Target, an antitoxin Xre/MbcA/ParS-like toxin-binding domain-containing protein from Cyanophyceae: MNALPLLAKEPALPIFTGGSISLKKLAEFMGVDRSVLAKIIQRDVRTVERDIASQSVGKRLQPLVYALKMLFELTNGDRDEIQRWLREPLIEWRGLSPLDCLTADKIDAVVNLVERIYHADSAGY

Starting nanobody binder: QVQLVESGGGLVRPGGSLRLSCAASGSIDKFVHMGWYRQAPGKQRELVARIMRSGSADYADSVKGRFTISRDNAKNAVYLQMNSLKPEDTAVYYCNAIHLLSSGQEYWGQGTQVTVSS

The two are predicted to dock like this:
Amino acid sequence: MNALPLLAKEPALPIFTGGSISLKKLAEFMGVDRSVLAKIIQRDVRTVERDIASQSVGKRLQPLVYALKMLFELTNGDRDEIQRWLREPLIEWRGLSPLDCLTADKIDAVVNLVERIYHADSAGY
Amino acid sequence: QVQLVESGGGLVRPGGSLRLSCAASGSIDKFVHMGWYRQAPGKQRELVARIMRSGSADYADSVKGRFTISRDNAKNAVYLQMNSLKPEDTAVYYCNAIHLLSSGQEYWGQGTQVTVSS
Repeated sequence: MNALPLLAKEPALPIFTGGSISLKKLAEFMGVDRSVLAKIIQRDVRTVERDIASQSVGKRLQPLVYALKMLFELTNGDRDEIQRWLREPLIEWRGLSPLDCLTADKIDAVVNLVERIYHADSAGY
Repeated sequence: QVQLVESGGGLVRPGGSLRLSCAASGSIDKFVHMGWYRQAPGKQRELVARIMRSGSADYADSVKGRFTISRDNAKNAVYLQMNSLKPEDTAVYYCNAIHLLSSGQEYWGQGTQVTVSS
């Protein structure tokens, strides 16, 4: 009999199957339709329906997964808050949301914003 | 909007202790960061301690082992326990909080004076 249950220190981002990115789990986590995820990765929706990301799709997704890991840690795993954040129109982006930027191939803008929040870079003026 | 109000500052001799409190006018459980900064006269504001929603905390090297940050979501408050106070800890201490929404909206308190003097 084990003396203690195994405790997770941090919740793991629930988008992987067997060490690979599951595109269905990623879409579910982000609260987007599979067609929207297909736009984000610039692939046919059938790629998302095959589920397991290929090496090339996985590489393309690395910046997004990095941002999602930071958001997951920041929110202590609150998926609903992350989904709301993805849809929030931002004044500095003239009303575009992070999700709009992702579908417009502007993943780097989203990563930069998340990094700023994650590191609290705007504090201390 | 959320307001942060610091209290617990004062005059204390070296080696003494103080406990700062930061009361929020709203729920703090949605802040992704909360923390304490300080600013001495003529110096830049600097991070003292920061706590994430998970309870994970960071400290400035100059205060490690002497200061402890904590948060109490039920009381909508963040605390800074300051032990073994030194004259160089003299500053105005500010509470800070960051929401995820609105591009990481920051909130600041008005500050509370801490003076460590013999």

The site spanned target helices carrying Leu74, Glu81, Trp85 and Ile117, with adjoining loops around Glu88 and Ala120. Numbering is sequential along each chain, and all mutations were in the binder. Structures and outcomes were computed rather than measured, so every binding effect is a prediction.

## Candidate 1

R53Y/I98F: a much worse predicted binder than the starting design. In CDR2, Arg53 had formed a salt bridge with target Glu81, while Ile98 in CDR3 lay against target Ala120. Tyrosine cannot supply that positive charge, but the mutant could not be placed reliably, leaving the cause uncertain.

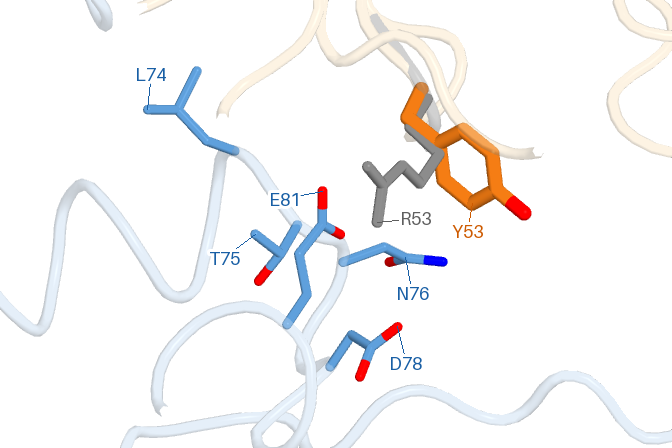
R53Y beside target Thr75, Asn76 and Glu81, with the old side chain gray, the new one orange and target residues blue. Throughout, dashed lines are the polar contacts of just the one model drawn; only those that persist from model to model count as bonds in the text.

## Candidate 2

Our model estimated that H99S/S103G boosted binding, and it became the running best. In CDR3, Ser103's hydrogen bond to target Glu92 gave way to one from the Gly103 backbone to target Arg116. Binder Lys30 also lost its proximity to the like-charged target Arg84. Glycine's flexibility may have helped, although H99S, without steady contacts before or after, could have acted indirectly.

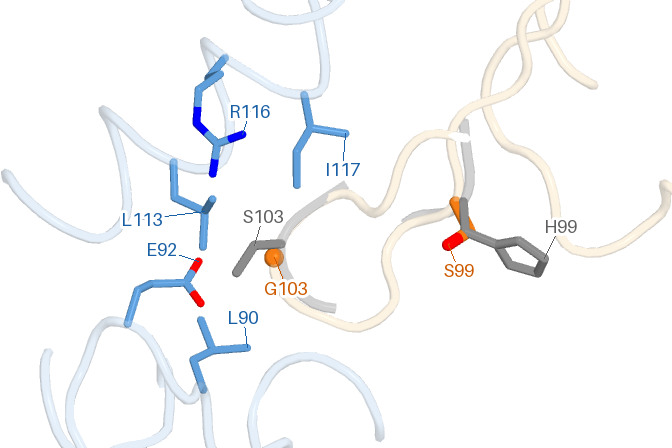
H99S/S103G with target Glu92, Arg116 and Ile117.

## Candidate 3

The G103S/G104K variant was predicted to bind less avidly than the running best and was dropped. Restoring serine exchanged the backbone bond to target Arg116 for bonds to target Glu88 and Ile91, while binder Lys104 only grazed the latter. Removing two adjacent glycines may have constrained CDR3 unfavorably.

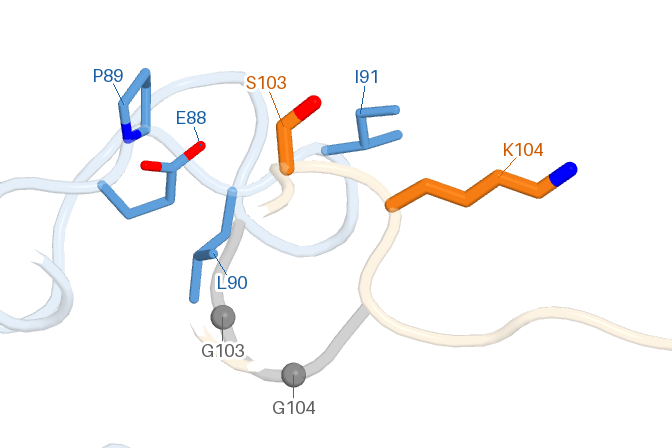
G103S/G104K near target Glu88 and Ile91, with the old binder overlaid on the new pose.

## Candidate 4

Variant I98Q/E106Q gave a predicted affinity gain and was carried forward. CDR3 residue 98 shifted from target Ala120 to Ile117. Residue 106 traded contacts with target Ser122 and Ala123 for a hydrogen bond to the target Asp121 backbone, and binder Tyr37 and Arg50 gained bonds to nearby target backbone. A neutral amide may suit the vicinity of an aspartate better than glutamate, although neither mutation was tested alone.

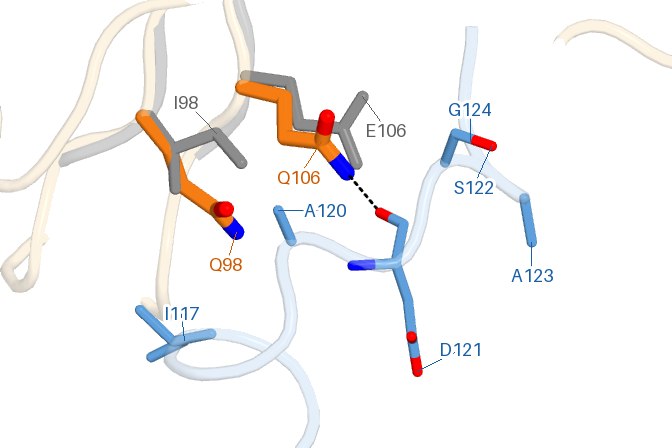
I98Q/E106Q with target Ile117, Ala120, Asp121 and Ser122.

## Candidate 5

The R53T/L100I variant was expected to lose affinity and was not kept. Binder Thr53 still touched target Asn76 but lacked arginine's salt bridge to target Glu81 and its hydrogen bond to the target Thr75 backbone. These losses may have outweighed gains in CDR3, where Ile100 added contact with target Ile117 and a backbone bond to target Trp85.

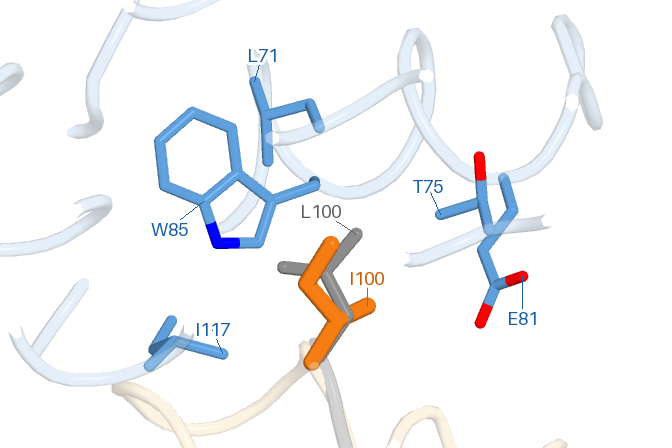
L100I among target Leu71, Glu81, Trp85 and Ile117.

## Candidate 6

When S56R/L101F was modeled, the complex was stabilized, giving a new running best. CDR2 position 56, previously without a steady contact, formed a salt bridge with target Glu73. In CDR3, Phe101 retained leucine's contacts with target Arg84 and Trp85 and added target Glu81 and Glu88. Charge pairing and the ring's broader surface could both have contributed.

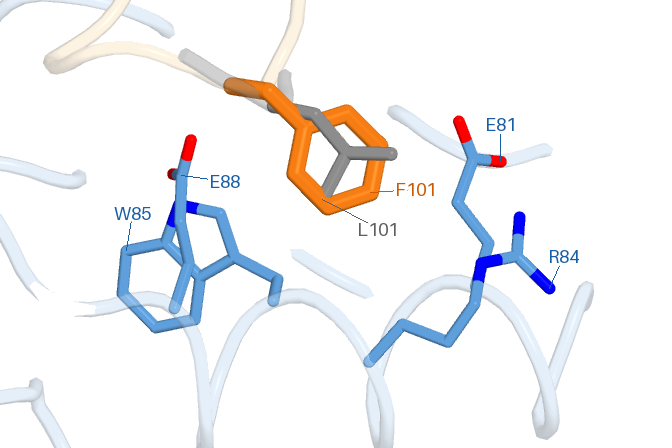
L101F against target Glu81, Arg84, Trp85 and Glu88.

## Candidate 7

V32I/R50S: a worse binder by prediction, and not retained. In CDR1, Ile32 touched target Leu74 as valine had. In CDR2, Arg50 had hydrogen-bonded to the target Tyr118 backbone and rested against target Ala120, whereas serine, probably too short, made no lasting contact.

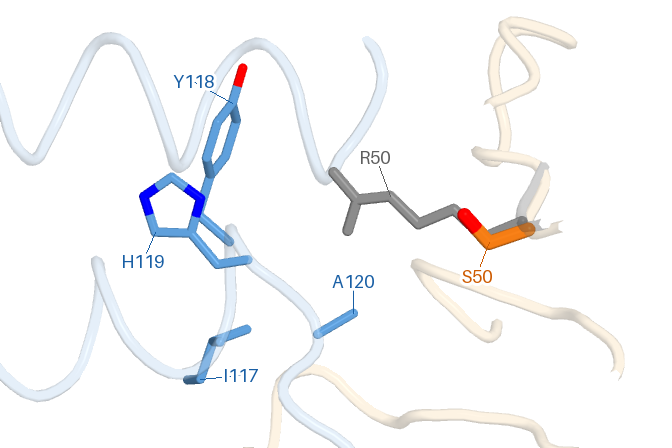
R50S near target Tyr118 and Ala120.

## Candidate 8

Our model estimated that R50N/F101I greatly diminished binding, so the running best stood. Binder Asn50 reached target Ala120 but lost the bond to target Tyr118. Binder Ile101 retained target Glu88 while giving up Glu81, Arg84 and Trp85. Weakening two separate patches may explain the size of the decline.

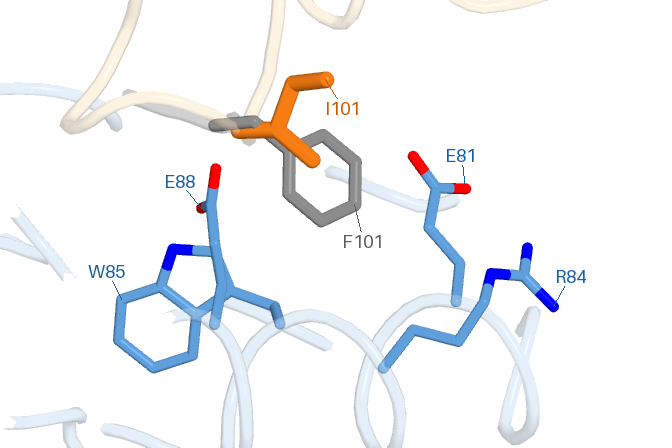
F101I with target Glu81, Arg84, Trp85 and Glu88.

## Candidate 9

The S99M/F101I variant was predicted to bind less avidly than the running best and was set aside. Binder Met99, like serine, only brushed target Ile117. Binder Ile101 contacted target Trp85 and Glu88 but no longer Glu81 or Arg84, suggesting that a branched aliphatic chain covered this surface less well than a ring.

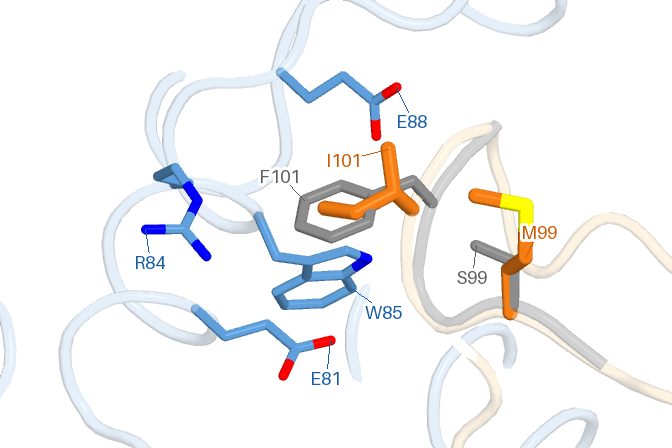
S99M/F101I with target Glu81, Arg84, Trp85 and Glu88.

## Candidate 10

Variant R53P/F101L gave a predicted affinity loss and was discarded. Proline, which has neither a charge nor a hydrogen-bond donor, removed binder Arg53's links to target Glu81 and Thr75. Binder Leu101 lost the ring's contacts with target Glu81 and Arg84. A new salt bridge from binder Lys30 to target Asp78 apparently did not compensate.

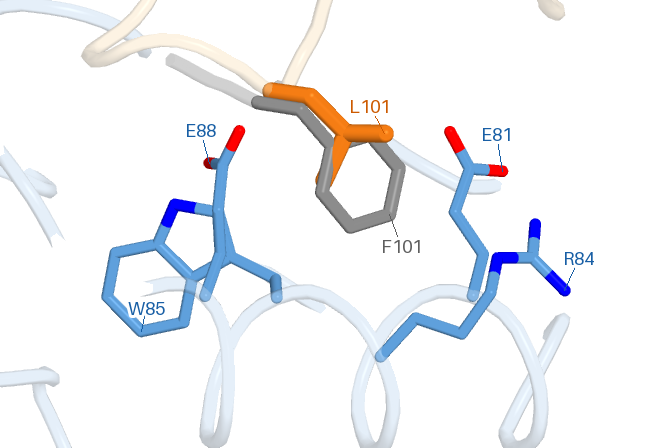
F101L beside target Glu81, Arg84, Trp85 and Glu88.

## Candidate 11

The V32S/R50Y variant was expected to lose affinity sharply and was not adopted. Binder Tyr50 kept neither of arginine's contacts with target Tyr118 and Ala120, so bulk alone seemed insufficient. Binder Ser32 still met target Leu74, but its polar hydroxyl probably suited that hydrophobic partner poorly.

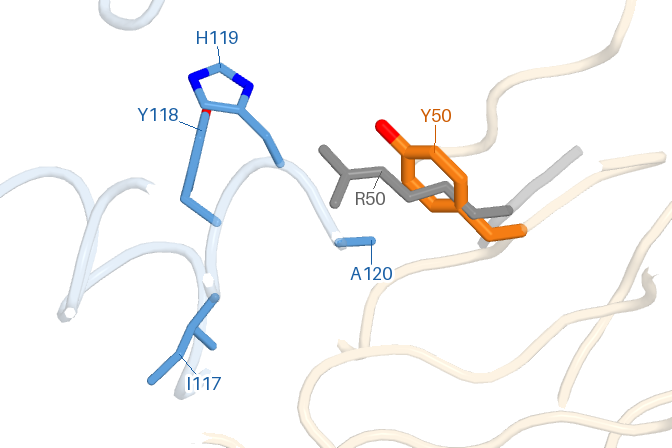
R50Y near target Tyr118, His119 and Ala120.

## Candidate 12

When R53S/S54L was modeled, the complex was destabilized, and the running best was retained. The binder shifted, with its Ser53 bonding to the target Leu74 backbone and its Leu54 lying against target Leu6 and Asn76. These CDR2 contacts appeared not to replace arginine's hold on target Thr75 and Glu81.

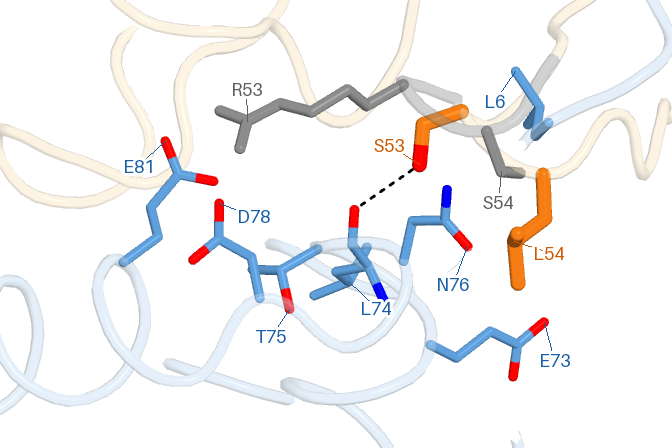
R53S/S54L with target Leu6, Leu74, Asn76 and Glu81.

## Candidate 13

L100Y/G104L: a far worse predicted binder, and not kept. Binder Leu100 had nestled among target Leu71, Glu81, Trp85 and Ile117, while binder Gly104 skimmed the last of these. Larger side chains may have crowded CDR3, but no dependable placement emerged to confirm this.

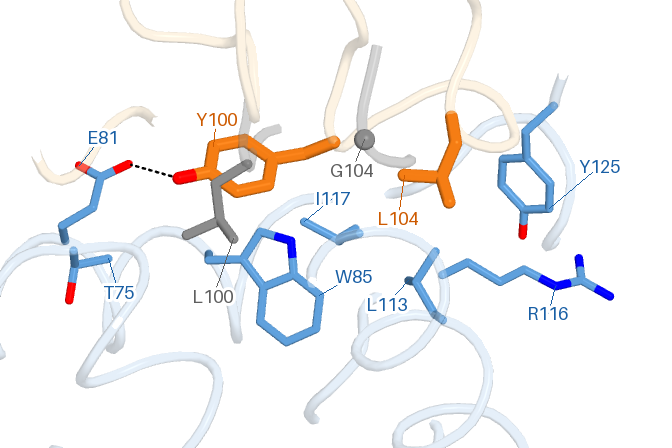
L100Y/G104L with target Glu81, Trp85, Arg116 and Ile117.

## Candidate 14

Our model estimated that L100F/F101I strongly diminished binding, and it was rejected. Binder Phe100 added contacts with target Leu74 and Thr75 but lost the backbone bond to target Trp85, and binder Ile101 merely grazed target Glu88. The ring at position 100 may have displaced the loop despite touching more residues.

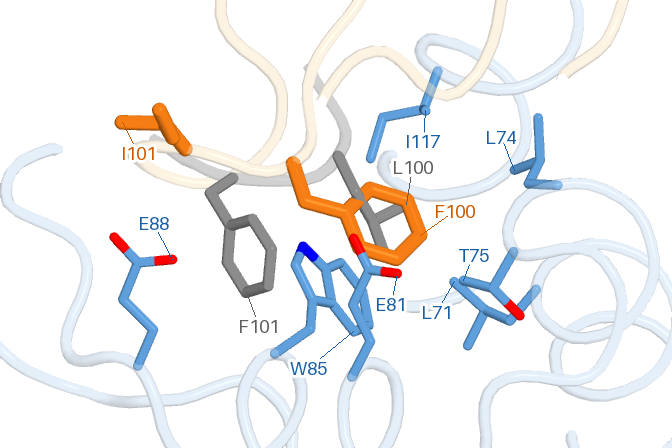
L100F/F101I among target Leu71, Leu74, Trp85 and Glu88.

## Candidate 15

The R53P/Q98H variant was predicted to bind far less avidly than the running best and was dropped. Binder Pro53 again forfeited the links to target Thr75 and Glu81. Binder residue 98 returned from target Ile117 to Ala120, and binder Tyr37 and Arg50 lost their bonds to the target backbone. Both mutations may have contributed.

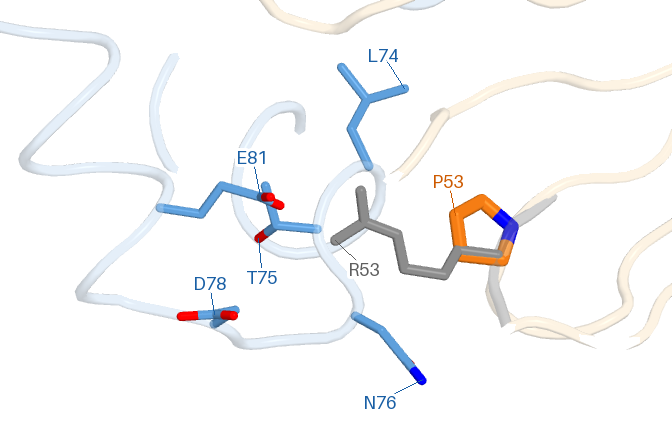
R53P near target Leu74, Thr75, Asn76 and Glu81.

## Final design and target preferences

Candidate 6 was the overall best, with far better predicted binding than the start. It carried S56R/I98Q/H99S/L101F/S103G/E106Q.

Final sequence: QVQLVESGGGLVRPGGSLRLSCAASGSIDKFVHMGWYRQAPGKQRELVARIMRSGRADYADSVKGRFTISRDNAKNAVYLQMNSLKPEDTAVYYCNAQSLFSGGQQYWGQGTQVTVSS

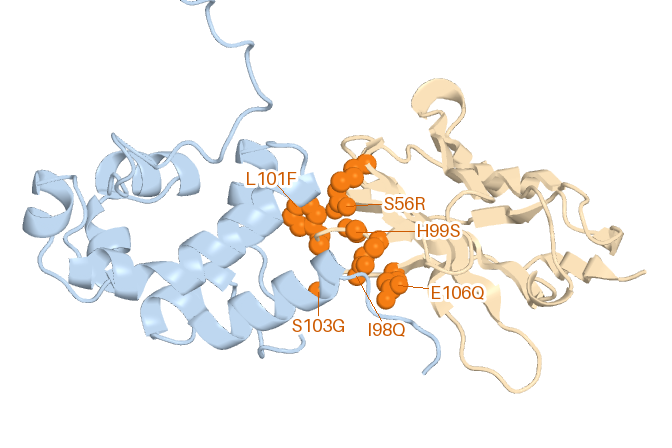
The final complex, with the target pale blue, the binder pale orange and side chains differing from the start as orange spheres.

Because mutations came in pairs, preferences at single positions remain inferences. The predictions favored a hydrophobic CDR3 core, with binder Leu100 among target Leu71, Trp85 and Ile117, and binder Phe101 spread across target Glu81, Arg84, Trp85 and Glu88. Binder Val32 and Met52 covered target Leu74.

Around this core, they favored long, positively charged CDR2 side chains: Arg50 for the target Tyr118 backbone, Arg53 for target Thr75 and Glu81, and Arg56 for target Glu73. They also favored neutral glutamines at binder positions 98 and 106, serine at 99 and glycines at 103 and 104, although these last three made no firm contact in the final model.

The changes to avoid in the binder, according to the predictions, were replacing Arg50 or Arg53, placing an aromatic ring at 100, exchanging Phe101 for an aliphatic residue and adding bulk at 104.